Mutating a minibinder against an Arenimonas DUF1036 protein

The target is a DUF1036 domain-containing protein from Arenimonas.

Target sequence: MKHMTTRAALAALVLAVAPAAVGQDWEDEWEEEATANQPSTIQLKVCNRSSHDALVAVSYIPVGEKRFYNRGWFRVDAGDCNNIVETINSNFYFYADADGSDLYWGGSHTLCVEYPGPYNFYSTNANTCGSGQETRGFQPASMDEYGTFTWNLDP

Starting binder: EEEETVIASAKFDRKNKKLVSAYLYDEDGNLIPAPAPEVEYDEEKKKYIVKFYDLDGELSLEFEFQ

Here is the predicted structure of the unmutated complex.
């Protein structure tokens, strides 16, 4: 007899909702996740929302250092997110090539890279790239507090 | 009116020397609505010049990308 039992089953659903309403107290428990882990750095993260694998270059000040450091290339597969580096400086720069194509994501901040890399070198006061380097336009980014900064690569 | 803090970003096709898409963000990271930008490639400088206009058709911002 299936029809008469359906109403009893729906009443059981109401019972599950009723206990949830009692669980809504006025305690400040909702901030537990925000206060359980106080970040002490800015974690730089890239989320690739495109159909291409991405080759990412970054310019940042490493934790405990005072000079910009330039690194490439970090692979972020299509559809993936990866943590790449950490900094305590509020300013940093990103660039990405869409691997296997001539497409790229960038901005108006010109920096030196080495392609195909890998590369890592500290920035200097020089206006021009060194031998074996070339320029790319990087996207400037900033974050005024510690936590995670996510750079999204969109189609 | 005078510019606010604006972050310009773009996606380019290096082979065809053309803009694929462009983005304006405020300092909070929100997308700022804008008309489609005009773009040209300066062969001598090896740079893109991207011009954003306001809704009245006045040049609002101009950026050089590489």
């Amino acid at each position: 007899m299936k029809h008469m039992t359906t109403r009893a089953a729906l009443a059981a659903l109401v019972l599950a909702v009723a206990p949830a309403a009692v669980g809504q107290d006025w305690e400040d428990e909702w901030e537990e996740e925000a206060t359980a882990n106080q970040p002490s750095t800015i974690q730089l993260k890239v989320c690739n929302r495109s159909s291409h694998d991405a080759l990412v270059a970054v310019s940042y000040i490493p934790v405990g250092e005072k000079r910009f450091y330039n690194r490439g290339w970090f692979r972020v597969d299509a559809g993936d997110c990866n943590n790449i580096v950490e900094t305590i400086n509020s300013n940093f720069y990103f660039y990405a090539d869409a691997d296997g194509s001539d497409l790229y994501w960038g901005g108006s901040h010109t920096l030196c890279v080495e392609y195909p890399g890998p590369y890592n070198f500290y920035s200097t006061n020089a206006n021009t790239c060194g031998s074996g380097q070339e320029t790319r336009g990087f996207q400037p980014a900033s974050m005024d507090e510690y936590g995670t900064f996510t750079w999204n690569l969109d189609p | 009116e005078e510019e606010e803090t604006v972050i310009a970003s773009a996606k380019f096709d290096r082979k065809n020397k053309k803009l694929v898409s462009a983005y304006l963000y405020d300092e909070d990271g929100n997308l700022i609505p804008a008309p489609a930008p005009e773009v040209e490639y300066d062969e001598e400088k090896k740079k893109y010049i991207v011009k954003f206009y306001d809704l009245d058709g006045e040049l609002s911002l101009e950026f050089e990308f590489q």

Every structure and outcome here is a computed prediction, and none is a laboratory measurement.

Trial 1, Y23W+E64R, ranks lower than the starting binder, which serves as the initial reference. Binder Y23 lies against target D154 and hydrogen bonds to the backbone of target P155, while binder E64 only grazes target S108. The mutant has no reliable predicted pose. Losing the tyrosine hydroxyl may matter, but so may the charge reversal.

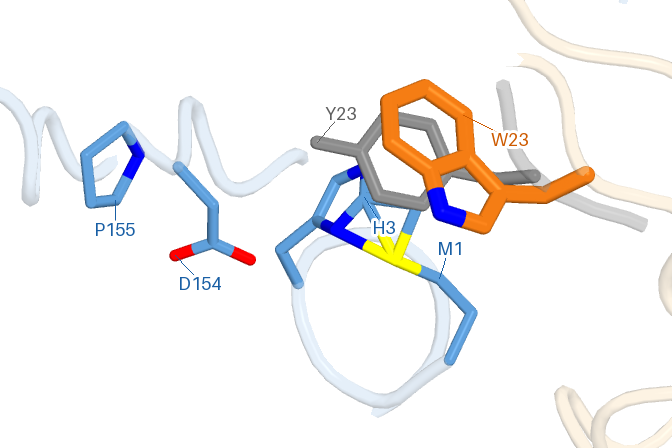
Y23W near target M1, H3, D154 and P155, with the old side chain gray, the new one orange and target residues blue. Only one of the repeated predictions is pictured each time, with dashes for its possible hydrogen bonds; the text counts only contacts that most of the models share.

Trial 2, R14H+E64D, ranks far lower. From a binder loop, R14 forms a salt bridge with target D97, hydrogen bonds to target Y95, pairs backbones with target D102 and leans on target Y104. Histidine is shorter and mostly neutral, so it probably cannot do the same job, though E64D may also contribute to the uncertain docking.

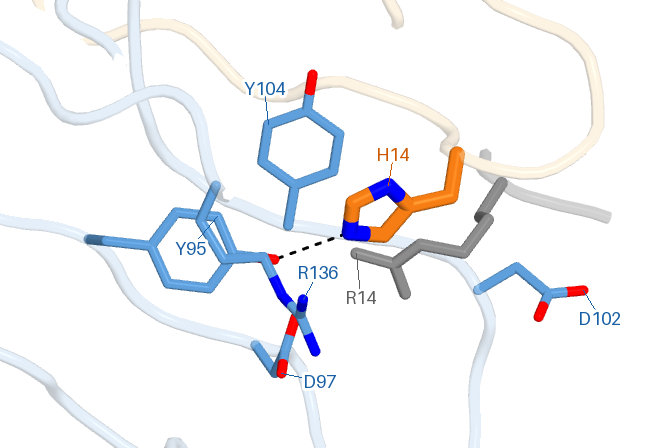
R14H among target Y95, D97, D102, Y104 and R136.

In trial 3, F12L+K15E falls far below the reference. F12, on the binder's first strand, both pairs backbones with target Y104 and packs against it, and binder K15 rests on target D102. No clear pose emerges, perhaps because glutamate repels that aspartate or leucine fits the tyrosine poorly.

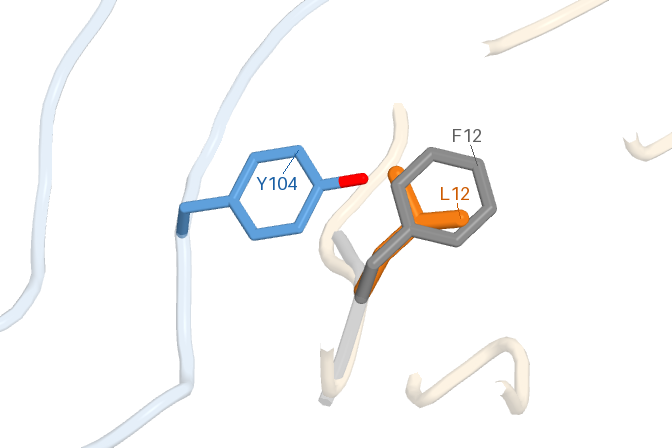
F12L beside target Y104.

Trial 4 makes R14G alone and ranks far lower. Glycine removes the side chain that reaches target Y95 and D97, and it may loosen the loop too. This mutation is enough to leave the binder's placement in doubt.

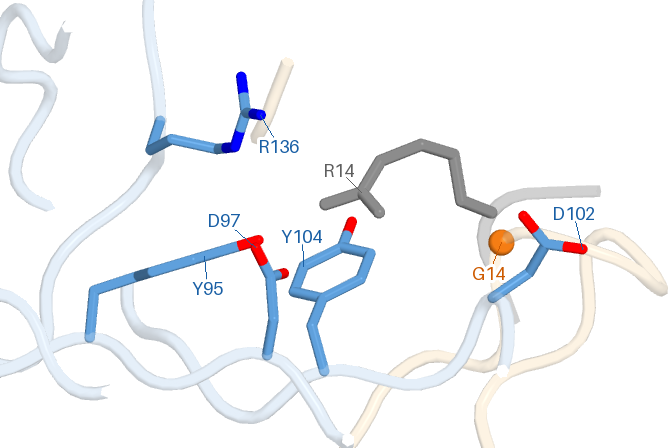
R14G laid onto the reference pose, near target Y95, D97 and Y104.

R14Y, in trial 5, also ranks far lower. Tyrosine offers bulk and a hydrogen-bonding group, yet no dependable complex is predicted. What it lacks may be the positive charge that suits target D97.

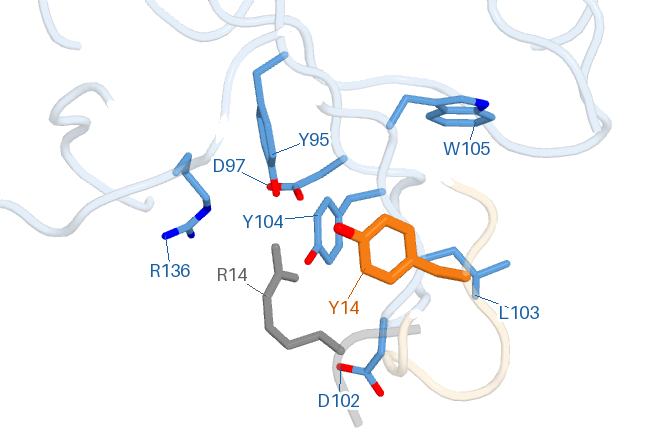
R14Y overlaid on the reference pose, with target Y95, D97, Y104 and R136.

Trial 6, R14L, lands far lower as well. Leucine could in principle pack against target Y104, but it offers nothing polar to target Y95 or D97, and the pose is again unresolved. The site appears to need arginine's combination of reach, charge and hydrogen bonding.

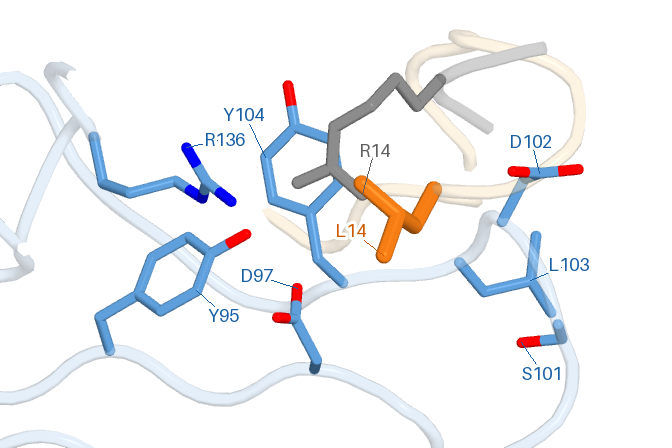
R14L placed on the reference pose, near target Y95, D97, D102 and Y104.

With S21P+F65E, trial 7 ranks far lower. Binder S21 only brushes target P155, as binder F65 does target G107 and S108, so these contacts hardly explain the loss of a credible pose. Proline may distort the binder's second strand, or a charge may be unwelcome at position 65.

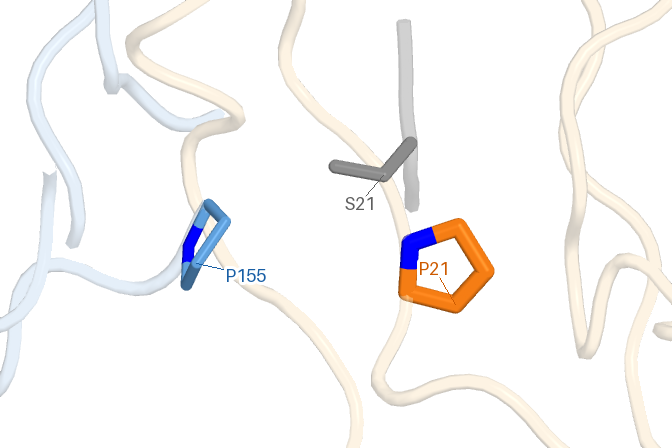
S21P superimposed on the reference pose, beside target P155.

Trial 8, F12K+F65T, ranks far lower. A flexible, charged lysine replaces the ring lying on target Y104, and threonine replaces the ring near target G107 and S108. The binder cannot be placed with confidence. Lost hydrophobic packing at position 12 is a plausible cause, though it is not isolated.

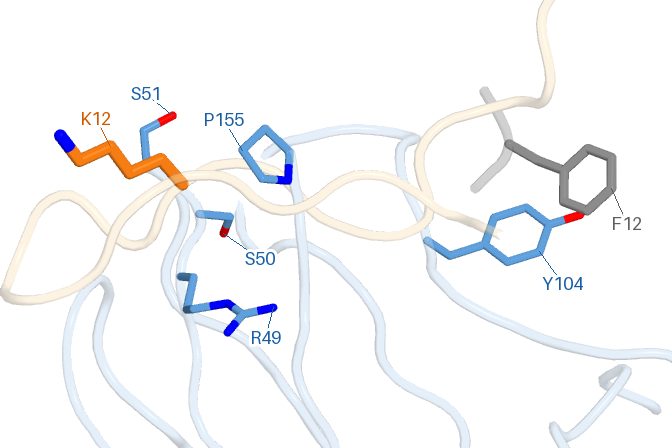
F12K laid onto the reference pose, with target R49, Y104 and P155.

In trial 9, S9L+A10L+K15L comes out far lower. In the reference, binder S9 skims target Q139, binder A10 pairs backbones with target G106, and binder K15 touches target D102. With leucine at all three, the docking becomes uncertain, and the contacts do not single out a cause.

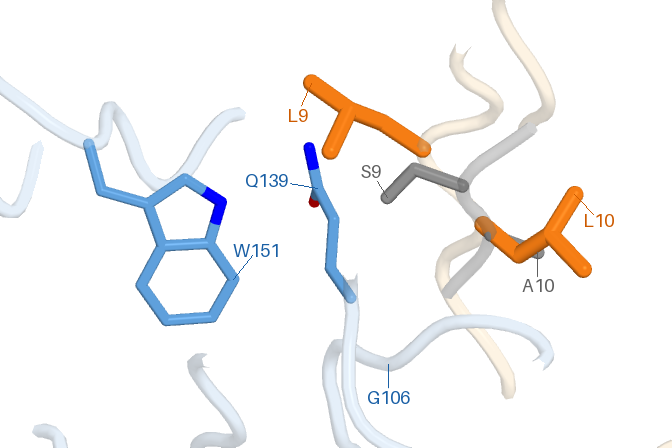
S9L and A10L overlaid on the reference pose, near target G106, Q139 and W151.

Trial 10, K11L, ranks higher and becomes the reference. On the binder's first strand, lysine packs against target L103 and W105. Leucine keeps both and adds target Y104 and P155. This largely hydrophobic patch probably prefers a branched, nonpolar side chain with no charge to accommodate.

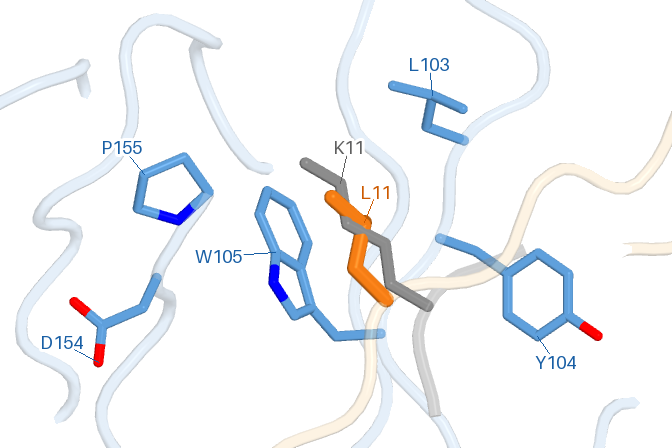
K11L among target L103, Y104, W105, D154 and P155.

Trial 11 adds Y23V+G29W and ranks lower. In a binder loop, W29 gains packing on target W151 and a hydrogen bond to the backbone of target T150, but binder V23 scarcely reaches target D154. The pose shifts, separating binder I7, L11 and F65 from target F149, P155 and G106, respectively. The losses seem to outweigh the gains.

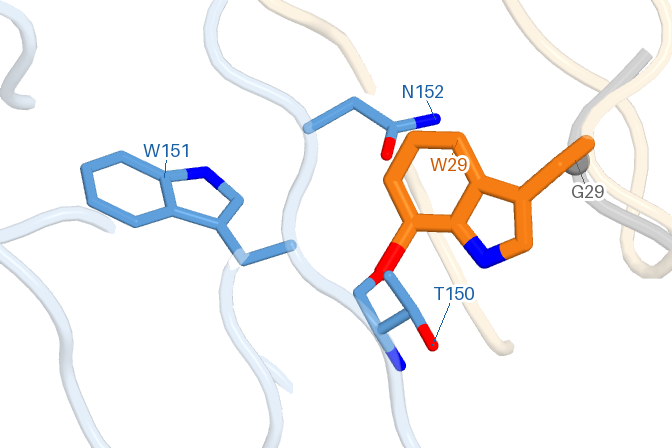
G29W beside target T150, W151 and N152.

A10E+K15M+G29P puts trial 12 far lower. It introduces a charge where the binder pairs with target G106, removes a positive charge beside target D102, and stiffens a loop near target R49 and N152. Any of these could account for the lack of a settled pose.

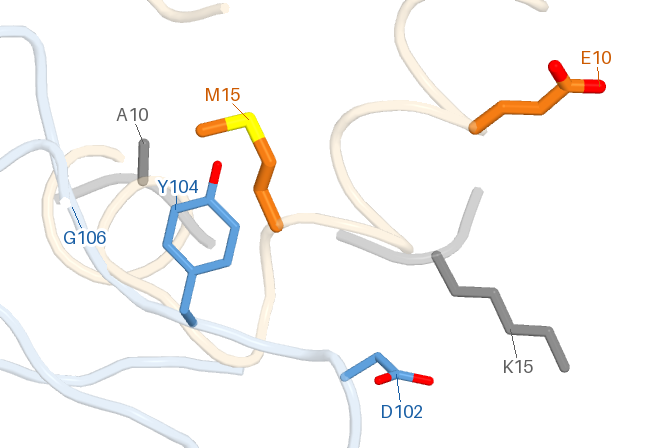
A10E and K15M placed on the reference pose, with target D102, Y104 and G106.

Trial 13, L11P, ranks far lower. It removes the leucine covering target L103, Y104, W105 and P155, and no trustworthy pose remains. Proline also lacks a backbone NH and fits strands poorly, so it probably disturbs the pairing made by binder residues 10 and 12.

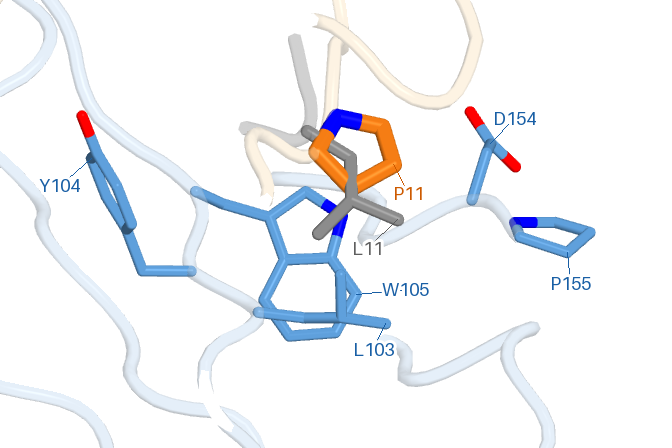
L11P among target L103, Y104, W105 and P155.

In trial 14, R14M+Y25P+E64R ranks far lower. Binder R14, Y25 and E64 hydrogen bond in the reference to target Y95, D154 and S108, respectively, the last through the backbones. The mutant's placement is unreliable. That fits the other R14 replacements, although a proline in the second strand and a reversed charge could also hurt.

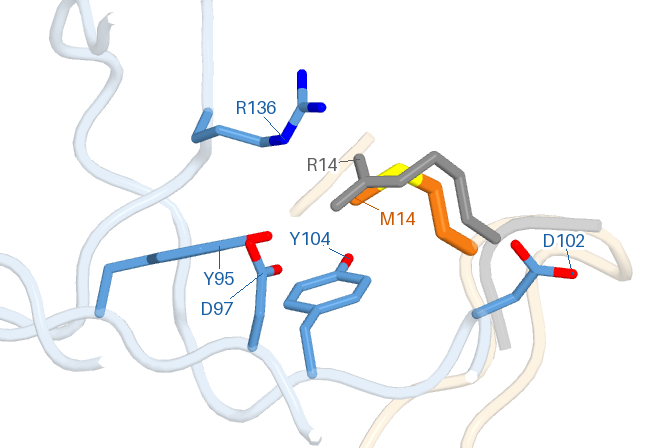
R14M near target Y95, D97, D102, Y104 and R136.

Trial 15, A10L+G29D, ranks higher, and both mutations join K11L in the reference. Where glycine made little contact, binder D29 forms a salt bridge with target R49 and a hydrogen bond to target N152. Binder L10 keeps the backbone pairing with target G106. As the pose shifts, binder A8 and S9 gain hydrogen bonds to target W151 and D154, respectively, while binder Y23 loses its bond to target P155. The new charge pair is an appealing explanation, but neither mutation is tested alone. A10L also appears in trial 9, so a poor combination need not rule out its parts.

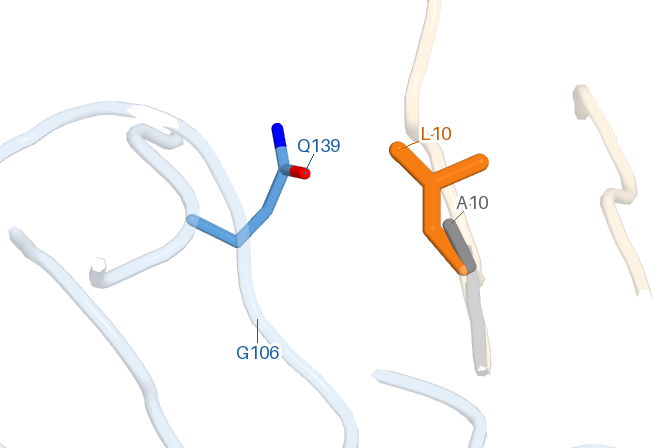
A10L beside target G106 and Q139.

E44K+F65V ranks higher in trial 16 and is carried forward. Binder V65 packs against target G107, whereas phenylalanine only grazed target Y104. The binder shifts, and its Q66 gains hydrogen bonds with target Y104 and T135, although the salt bridges to target D97 and R49 are lost. Valine may fit this surface more easily. Binder position 44 has no lasting target contact before or after, but an indirect effect of its charge remains possible.

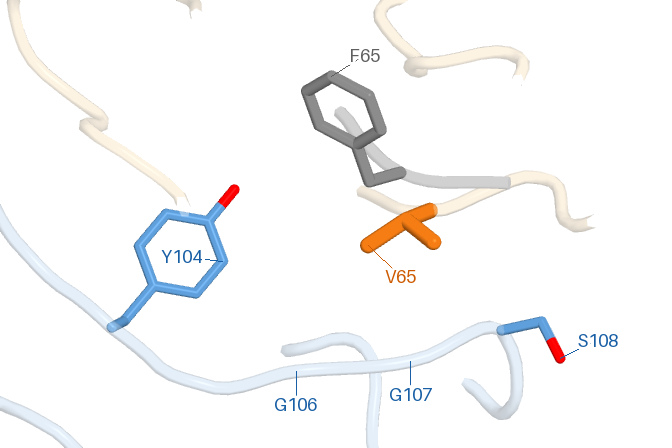
F65V near target Y104, G106, G107 and S108.

Trial 17, E2N+F12I+L31K, ranks higher and takes over as the reference. Binder I12 retains the backbone pairing and packing with target Y104 and also touches target G106. Binder K31 adds a salt bridge to target D154, despite lying near the positive target R49, while binder N2 makes no steady contact. In the shifted pose, binder R14 regains target D97, binder Y23 regains target P155, and binder K47 bonds to the backbone of target S108, but binder S9 lets go of target D154. Isoleucine's preference for strands may distinguish it from the leucine and lysine tried here, though each comes with other mutations.

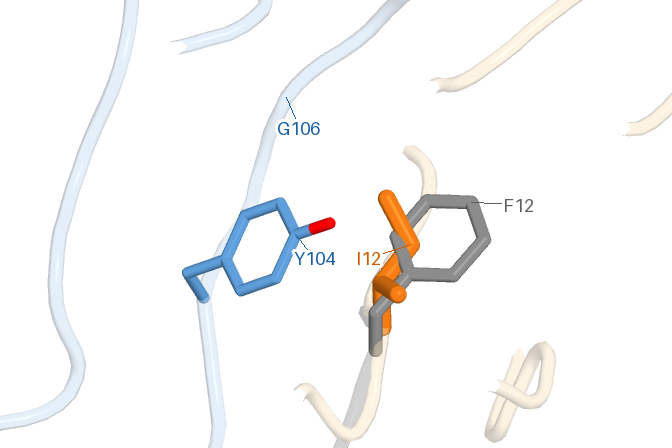
F12I beside target Y104 and G106.

Trial 18, A8I+V39G, ranks far lower. Binder I8 keeps its backbone hydrogen bond to target W151 and adds packing on target Q139, but binder I12 loses target G106 and binder K47 loses target S108. These changes seem modest for such a drop. Position 39 has no steady target contact, so glycine there may act by destabilizing the binder's third strand.

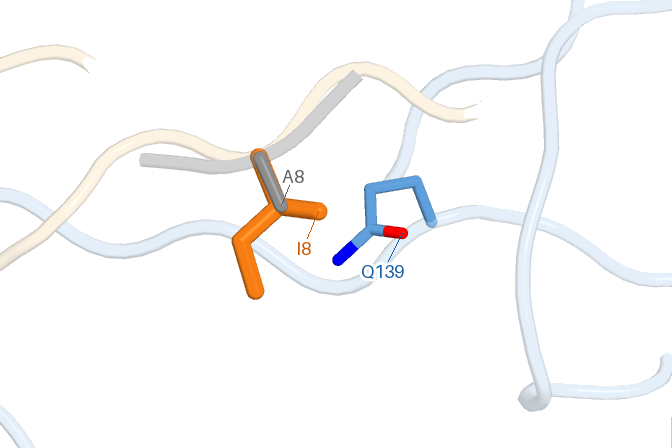
A8I beside target Q139.

The best design is that of trial 17, which ranks far higher than the start and carries E2N+A10L+K11L+F12I+G29D+L31K+E44K+F65V.

Final binder: ENEETVIASLLIDRKNKKLVSAYLYDEDDNKIPAPAPEVEYDEKKKKYIVKFYDLDGELSLEFEVQ

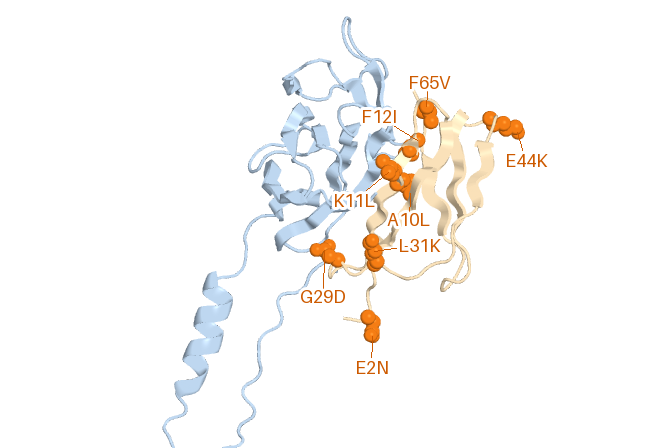
The final complex, with the target pale blue, the binder pale orange and side chains that differ from the start as orange spheres.

The predictions favor a binder whose positions 10, 12 and 14 pair backbones with target G106, Y104 and D102. The clearest side-chain preferences are leucine at 11, against target L103, Y104, W105 and P155, and arginine at 14, reaching target Y95 and D97. Position 12 appears suited to isoleucine or phenylalanine against target Y104.

With less certainty, they favor binder tyrosines at 23 and 25 and lysine at 31 around target D154, aspartate at binder position 29, and a small hydrophobic residue at 65. The binder's residues 62 to 66 extend the modelled interface over target G107, S108 and T135 to G137. The things to avoid are replacing binder R14, putting proline or glycine into the binder's strands, and adding bulk that gains a local contact at the expense of packing elsewhere.